Student: The target is bacterial thioredoxin: MSQAVKPLKTQDFETEVLNNSKPVLLDFWAPWCGPCRMAKPILEQAAATFGDTVEVRTVNVDEEPALARAFGVQSIPTMVLMKDGKPIDAWVGVQPYDALVKRVESKAGLPPRVLRLN

The starting minibinder has 89 residues: QELTAQDMFARPFELNAEEKAFVREVRRRRAEGDLEALARYLRSSEVFIRAVARLSGSFSHEEVRAHLAAMGDEELYLFYLISIRPYAQ

Predicted complex (target, then binder):
Amino acid sequence: MSQAVKPLKTQDFETEVLNNSKPVLLDFWAPWCGPCRMAKPILEQAAATFGDTVEVRTVNVDEEPALARAFGVQSIPTMVLMKDGKPIDAWVGVQPYDALVKRVESKAGLPPRVLRLN
Amino acid sequence: QELTAQDMFARPFELNAEEKAFVREVRRRRAEGDLEALARYLRSSEVFIRAVARLSGSFSHEEVRAHLAAMGDEELYLFYLISIRPYAQ
């Protein structure tokens, strides 16, 4: 139930993202960003689908500017997929749920969703 | 032109012995807890500048130096963590 998207603070980046054994999907966003609000329900649905295989974290660029700058974020929403301490994919803009999930699973090397076979 | 971790995704990259020693020194300095001193070390490190330029494949040493000099202390450490440190295994 509360396996939803969680905010990330810069102070926790090293321990919770770089040292994480799971892939982490980062969503760089801001409250003033209309498209970011459209992306949020899609991201929450994807997080539920990933369950415990991929962590989904949000980075509010107004509150975490050093982290946003270090990643070179110039427009939002920007998604960054982290695995084994390294950024392995990045993209700008809203993606539909199916495209988002397929992209993350493909890049992170996750097995296909067995439940989709039903 | 921005120097970002995204510029570095596409290439195989391995640190040489000098760069590995640099990573060990950064770890030692980080344990001392003085971020300002660590950032000064990172900004002035020719090893770091050359490593970033080599990893990027497109930025000169002078361009890298200028970008690192313009970063704040916390941003610079985060950039190091994303760009070079992952290749030290």

Where do they meet?

Tutor: Binder helix 1 lies against a target strand, P87 to A90. Binder helix 6 covers a helical patch that includes the target's hydrophobic F13, L67 and F71, bordered by its charged E14 and R69. All structures and binding changes here are computed predictions, not measurements.

Student: In the binder, Y87 touches target K86. Does Y to W at position 87 leave affinity intact?

Tutor: Yes, predicted affinity is intact. The larger ring still meets only target K86, so it seems to add little. The start remains the parent, the best design so far, on which each candidate is built.

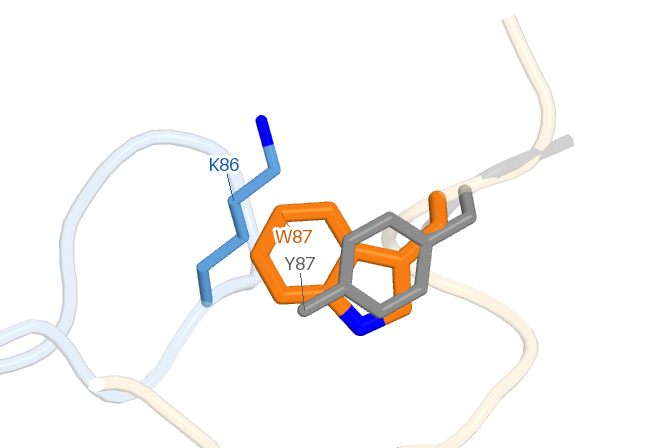
Y to W at position 87 beside target K86, with the old side chain gray, the new one orange and target residues blue. Dashes in these pictures mark polar contacts in a single prediction; the text follows the consensus of the predictions, so the two can differ.

Student: Binder F9 lies along target P87, I88, D89 and A90. Does F to I at position 9 improve recognition?

Tutor: Yes, predicted recognition improves. I9 keeps those neighbors, while binder A5 and A10 gain backbone hydrogen bonds to target F71 and P87, respectively. A smaller, branched side chain may let the backbones settle closer. This candidate becomes the parent.

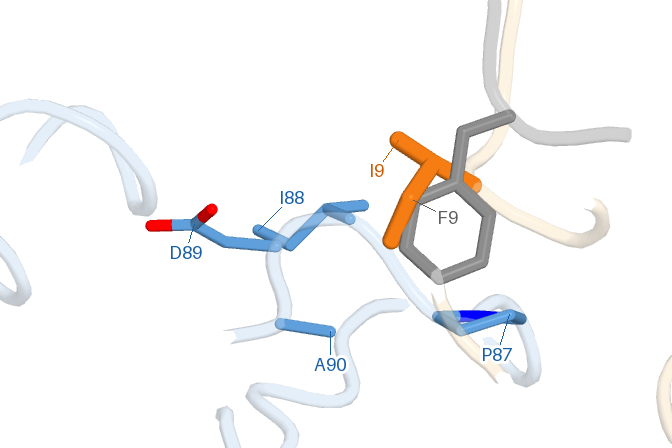
F to I at position 9, with target P87, I88, D89 and A90.

Student: Binder L78, in helix 6, sits among target T10, F13, A66 and L67. Is L to A at position 78 predicted to improve on the parent?

Tutor: No, it is a large step backward. A78 only grazes target L67 and A70. Its lone methyl group probably leaves a hollow where leucine fills the hydrophobic patch.

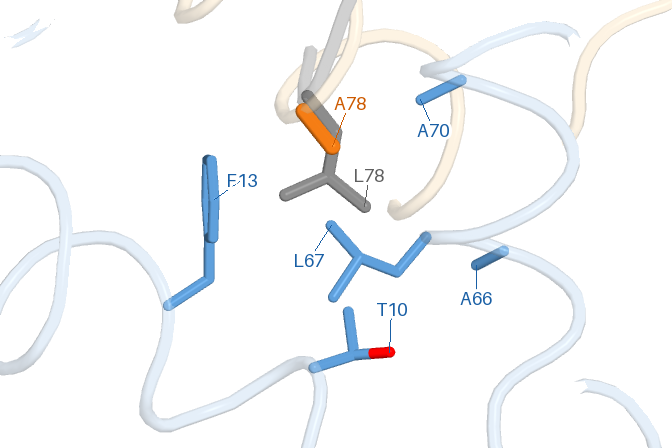
L to A at position 78, with target T10, F13, A66, L67 and A70.

Student: Binder E74 rests against target T10 and A66. Does E to L at position 74 preserve affinity?

Tutor: Yes, modelled affinity is about the same. L74 keeps target A66 but loses T10, and a hydrophobic side chain seems to offer no advantage here. The parent stays.

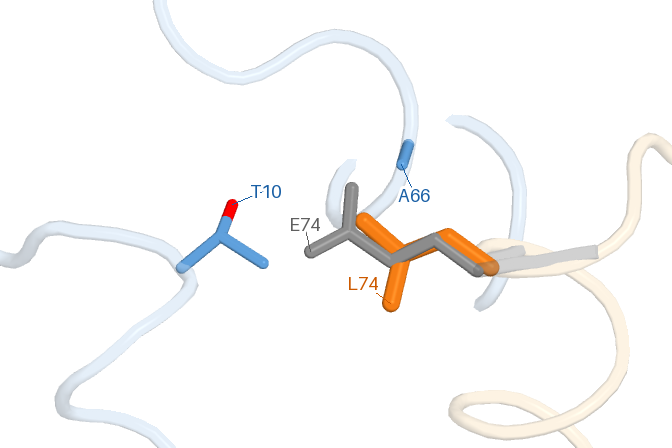
E to L at position 74, with target T10 and A66.

Student: Binder I82 contacts target F13, A70 and F71. Does I to V at position 82 give better recognition?

Tutor: No, predicted recognition worsens. V82 still meets both aromatic rings but no longer reaches target A70. Being one carbon smaller, valine probably fills this space less completely.

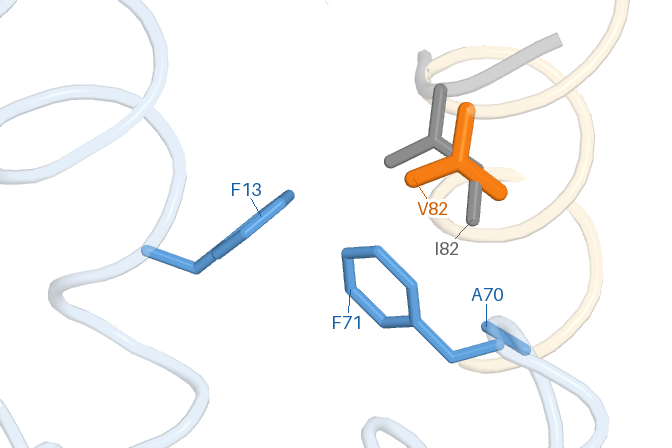
I to V at position 82, with target F13, A70 and F71.

Student: Binder A5 touches target F71 and bonds to its backbone, while binder E74 meets target T10 and A66. Do A to V at position 5 and E to K at position 74 together beat the parent?

Tutor: Yes, they are a predicted improvement, and both carry forward. V5 keeps the hydrogen bond and adds target V80, P87 and A90, whereas K74 has the same neighbors as the glutamate. The added hydrophobic contact is a plausible reason, though this candidate cannot separate the two swaps.

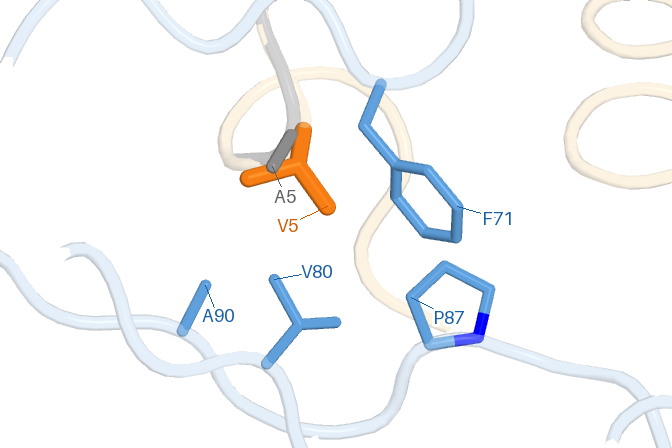
A to V at position 5, with target F71, V80, P87 and A90.

Student: Binder E2, in the opening loop, forms a salt bridge with target R69 and a hydrogen bond with target Q74. Binder F79 touches target A70. Does affinity survive E to K at position 2 with F to V at position 79?

Tutor: No, predicted affinity drops. K2 loses both polar links and just brushes target Q74, while V79 still meets target A70. A positive charge near the target's arginine could be responsible, as could the missing ring.

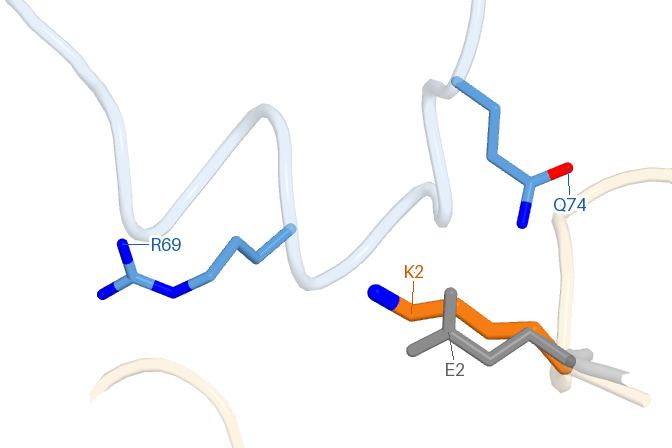
E to K at position 2, with target R69 and Q74.

Student: Binder Q6 touches target A90 and hydrogen bonds to its backbone. Binder H67, in helix 5, grazes target R69. Do Q to W at position 6 and H to Y at position 67 improve recognition?

Tutor: No, computed recognition worsens. W6 keeps the bond and spreads onto target W91 and V92, while Y67 skims target R69 and G72. The contacts do not explain the decline, but they show that touching more surface need not help.

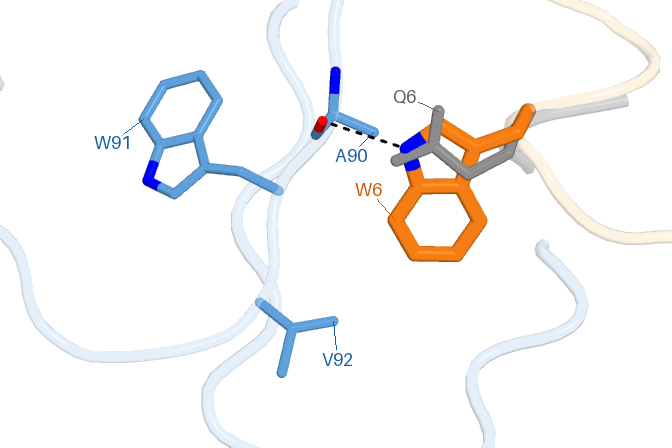
Q to W at position 6, with target A90, W91 and V92.

Student: Binder F79 leans on target A70. Is F to W at position 79 expected to be an improvement?

Tutor: No, a step backward. W79 reaches nothing new, and binder T4, V5 and Q6 each lose contact with part of the target. The bulkier ring may nudge that end of the binder out of place.

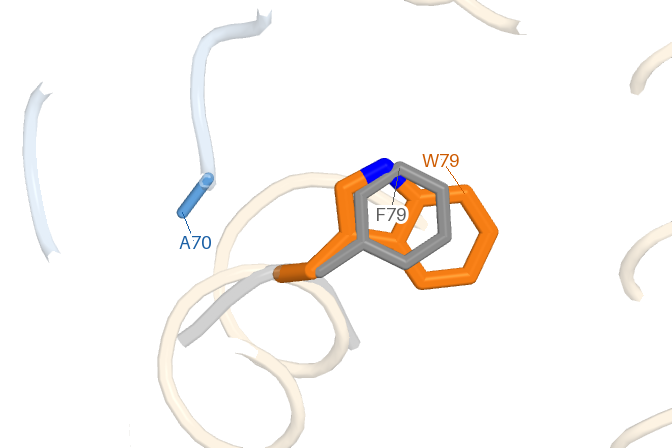
F to W at position 79, with target A70.

Student: Binder V5 nestles among target F71, V80, P87 and A90, and binder P86 meets target G85 and K86. Do V to R at position 5 and P to E at position 86 leave affinity intact?

Tutor: No, predicted affinity drops sharply. R5 retains only target F71, backbone bond included, and E86 retains only target G85. A long, charged side chain probably suits valine's hydrophobic pocket poorly, although replacing the proline may also cost something.

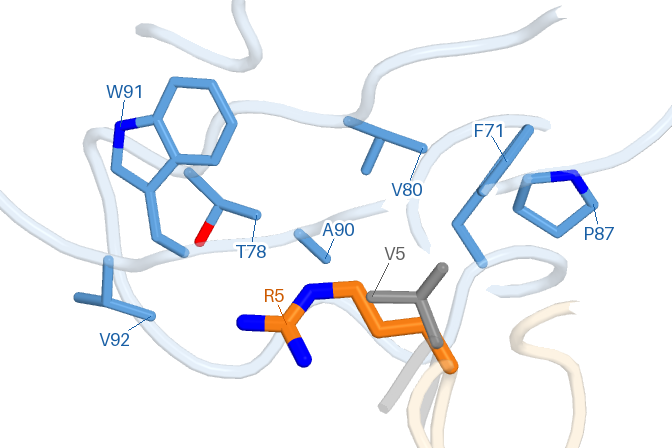
V to R at position 5, with target residues including F71, V80, P87 and A90.

Student: Binder E75 lies against target A66 and R69. Does E to D at position 75 sharpen recognition?

Tutor: No, modelled recognition worsens. D75 keeps both neighbors and even forms a salt bridge with target R69, so the contacts give no clear cause. One possibility is that aspartate supports the helix less well than glutamate.

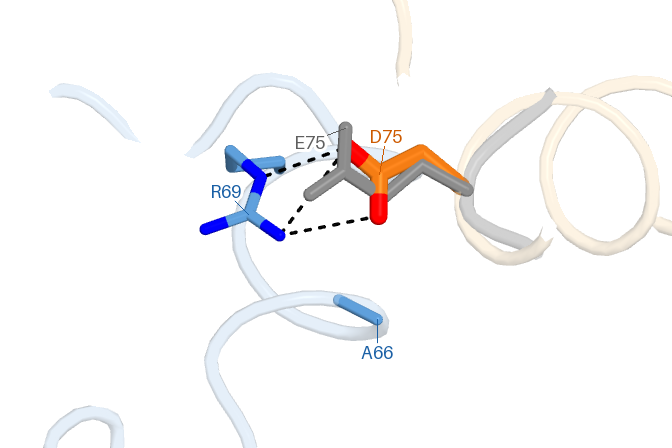
E to D at position 75, with target A66 and R69.

Student: Binder E2 has its links to target R69 and Q74, and binder V5 its pocket of target F71, V80, P87 and A90. Does affinity hold with E to D at position 2 and V to I at position 5?

Tutor: Yes, predicted affinity holds. D2 loses the salt bridge and hydrogen bond, while I5 keeps all of valine's contacts. Either both swaps matter little or their effects cancel. Neither carries forward.

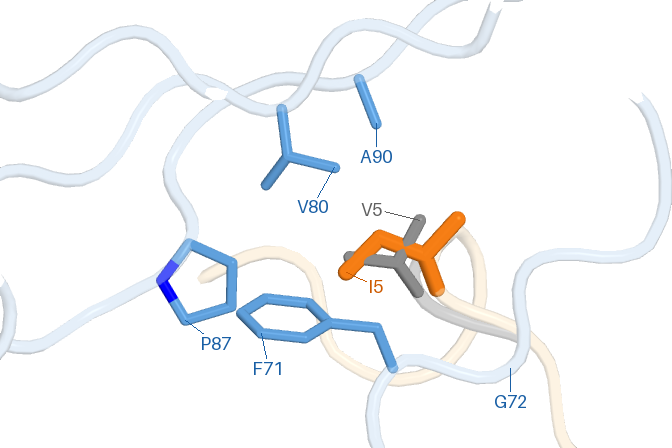
V to I at position 5, with target F71, G72, V80, P87 and A90.

Student: Binder L78 now contacts target F13, A66 and L67. Does L to I at position 78 improve recognition?

Tutor: No, predicted recognition is essentially unaffected. I78 keeps those contacts and adds target A70. Set beside the alanine result, this suggests that hydrophobic volume matters more here than exact branching. The parent keeps leucine.

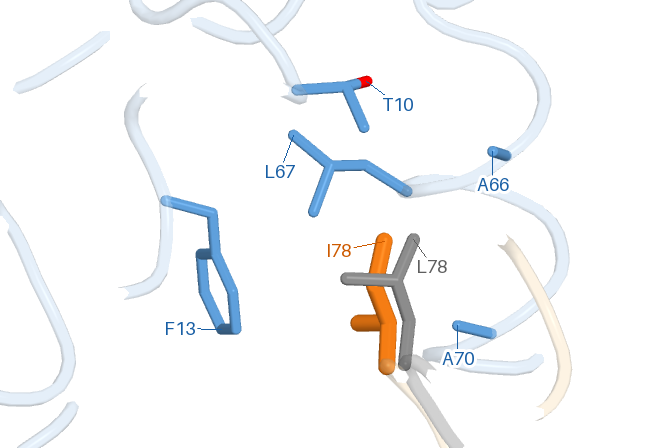
L to I at position 78, with target T10, F13, A66, L67 and A70.

Student: Binder I9 rests on target P87, I88 and D89. Is I to W at position 9 predicted to outdo the parent?

Tutor: No, it falls far behind. W9 trades target I88 for A90, and the backbone hydrogen bond between binder V5 and target F71 disappears. The large ring probably props helix 1 away from its close fit.

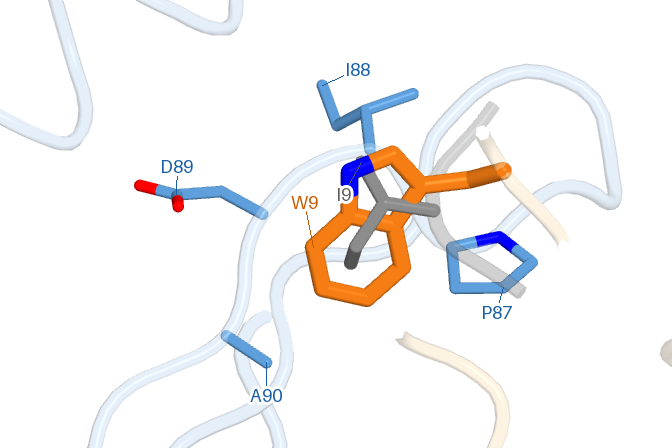
I to W at position 9, with target P87, I88, D89 and A90.

Student: Binder E2 pairs with target R69 and hydrogen bonds to target Q74. Does E to F at position 2 leave affinity unchanged?

Tutor: No, predicted affinity actually increases, making this the new parent. F2 gives up both links and has only a glancing contact with target Q74. Elsewhere, target E14 gains a salt bridge from binder R30 and a hydrogen bond from binder Y77. The benefit may come from a shift in how the binder sits, since the ring's own contacts do not explain it.

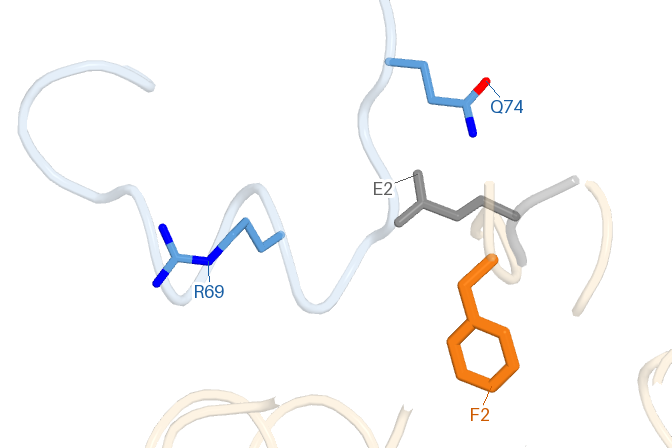
E to F at position 2, with target R69 and Q74.

Student: In this parent, binder E75 has a salt bridge to target R69, and binder R85 grazes target L18. Do E to D at position 75 and R to Y at position 85 give better recognition?

Tutor: No, computed recognition worsens. D75 keeps the salt bridge but leans toward target A66, and Y85 finds no lasting partner. Aspartate alone is unfavorable in the earlier parent, so it probably contributes, while the tyrosine's share is unclear.

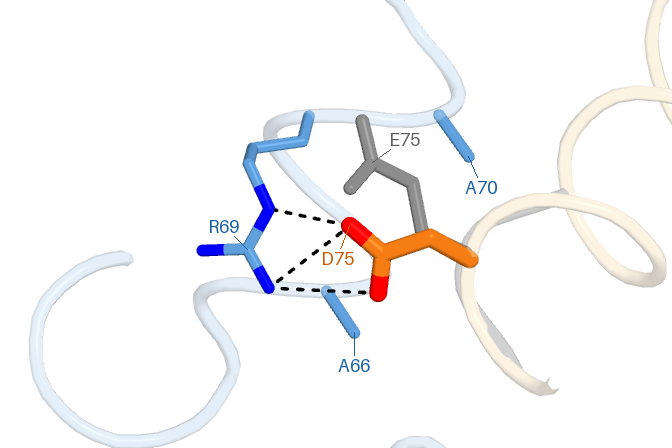
E to D at position 75, with target A66, R69 and A70.

Student: Binder T4 touches target G72 and Q74, and binder I9 touches target P87, I88 and D89. Are T to I at position 4 and I to Y at position 9 an improvement?

Tutor: No, the prediction is a large step backward. I4 has no stable hold on the target, Y9 loses target P87, and binder V5 loses its backbone bond to target F71. That echoes tryptophan at position 9 and suggests crowding by the ring, although the loop swap may hurt too.

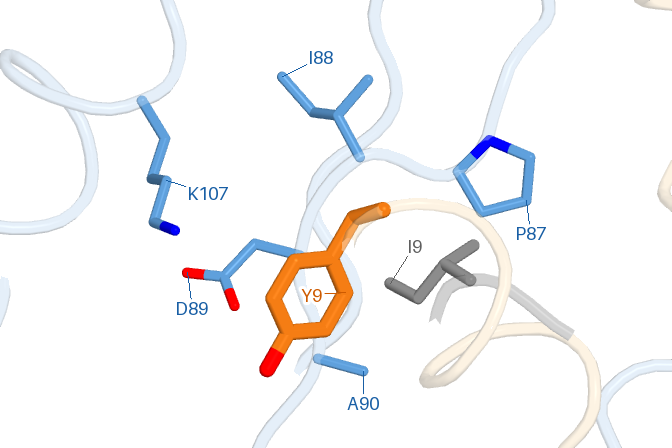
I to Y at position 9, with target P87, I88, D89, A90 and K107.

Student: Binder K74 touches target T10. Does K to R at position 74 preserve affinity?

Tutor: Yes, predicted affinity is intact, and the parent stays. R74 meets the same threonine. Together with the leucine result, this suggests a tolerant position.

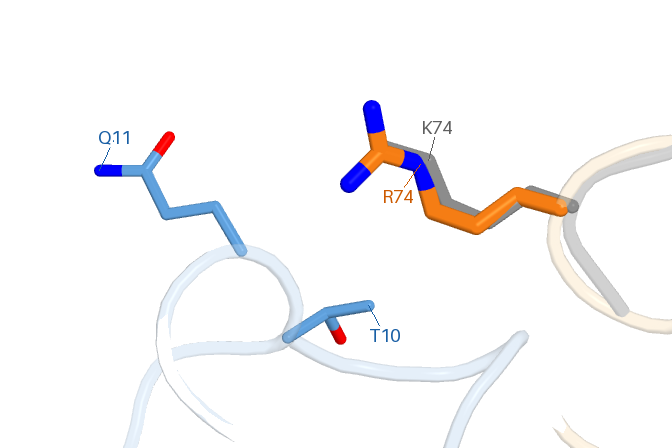
K to R at position 74, with target T10 and Q11.

Student: Which design comes out best overall?

Tutor: The one carrying E to F at position 2, A to V at position 5, F to I at position 9 and E to K at position 74. It is predicted to bind far better than the start, with a confidently modelled interface.

Its sequence is: QFLTVQDMIARPFELNAEEKAFVREVRRRRAEGDLEALARYLRSSEVFIRAVARLSGSFSHEEVRAHLAAMGDKELYLFYLISIRPYAQ

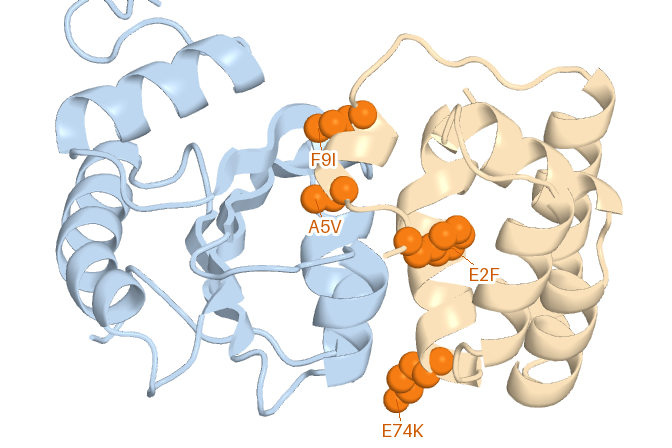
The whole final complex, with the target pale blue, the binder pale orange and side chains that differ from the start as orange spheres.

Student: So what does this target want from a binder?

Tutor: The predictions favor hydrophobic side chains of well-matched size on two binder helices. In helix 1, that means valine or perhaps isoleucine at position 5 and isoleucine at 9, which appear to fit while allowing the backbone bond to target F71. In helix 6, it means leucine or isoleucine at 78 and isoleucine at 82, covering the patch around target F13.

Around that core, they favor glutamate over aspartate at binder position 75, facing target R69, and phenylalanine at 2 and 79. Positions 74 and 87 look more forgiving. They argue against shrinking 78 or 82, placing aromatic rings at 9, enlarging 79 and, less certainly, putting a charge at 5.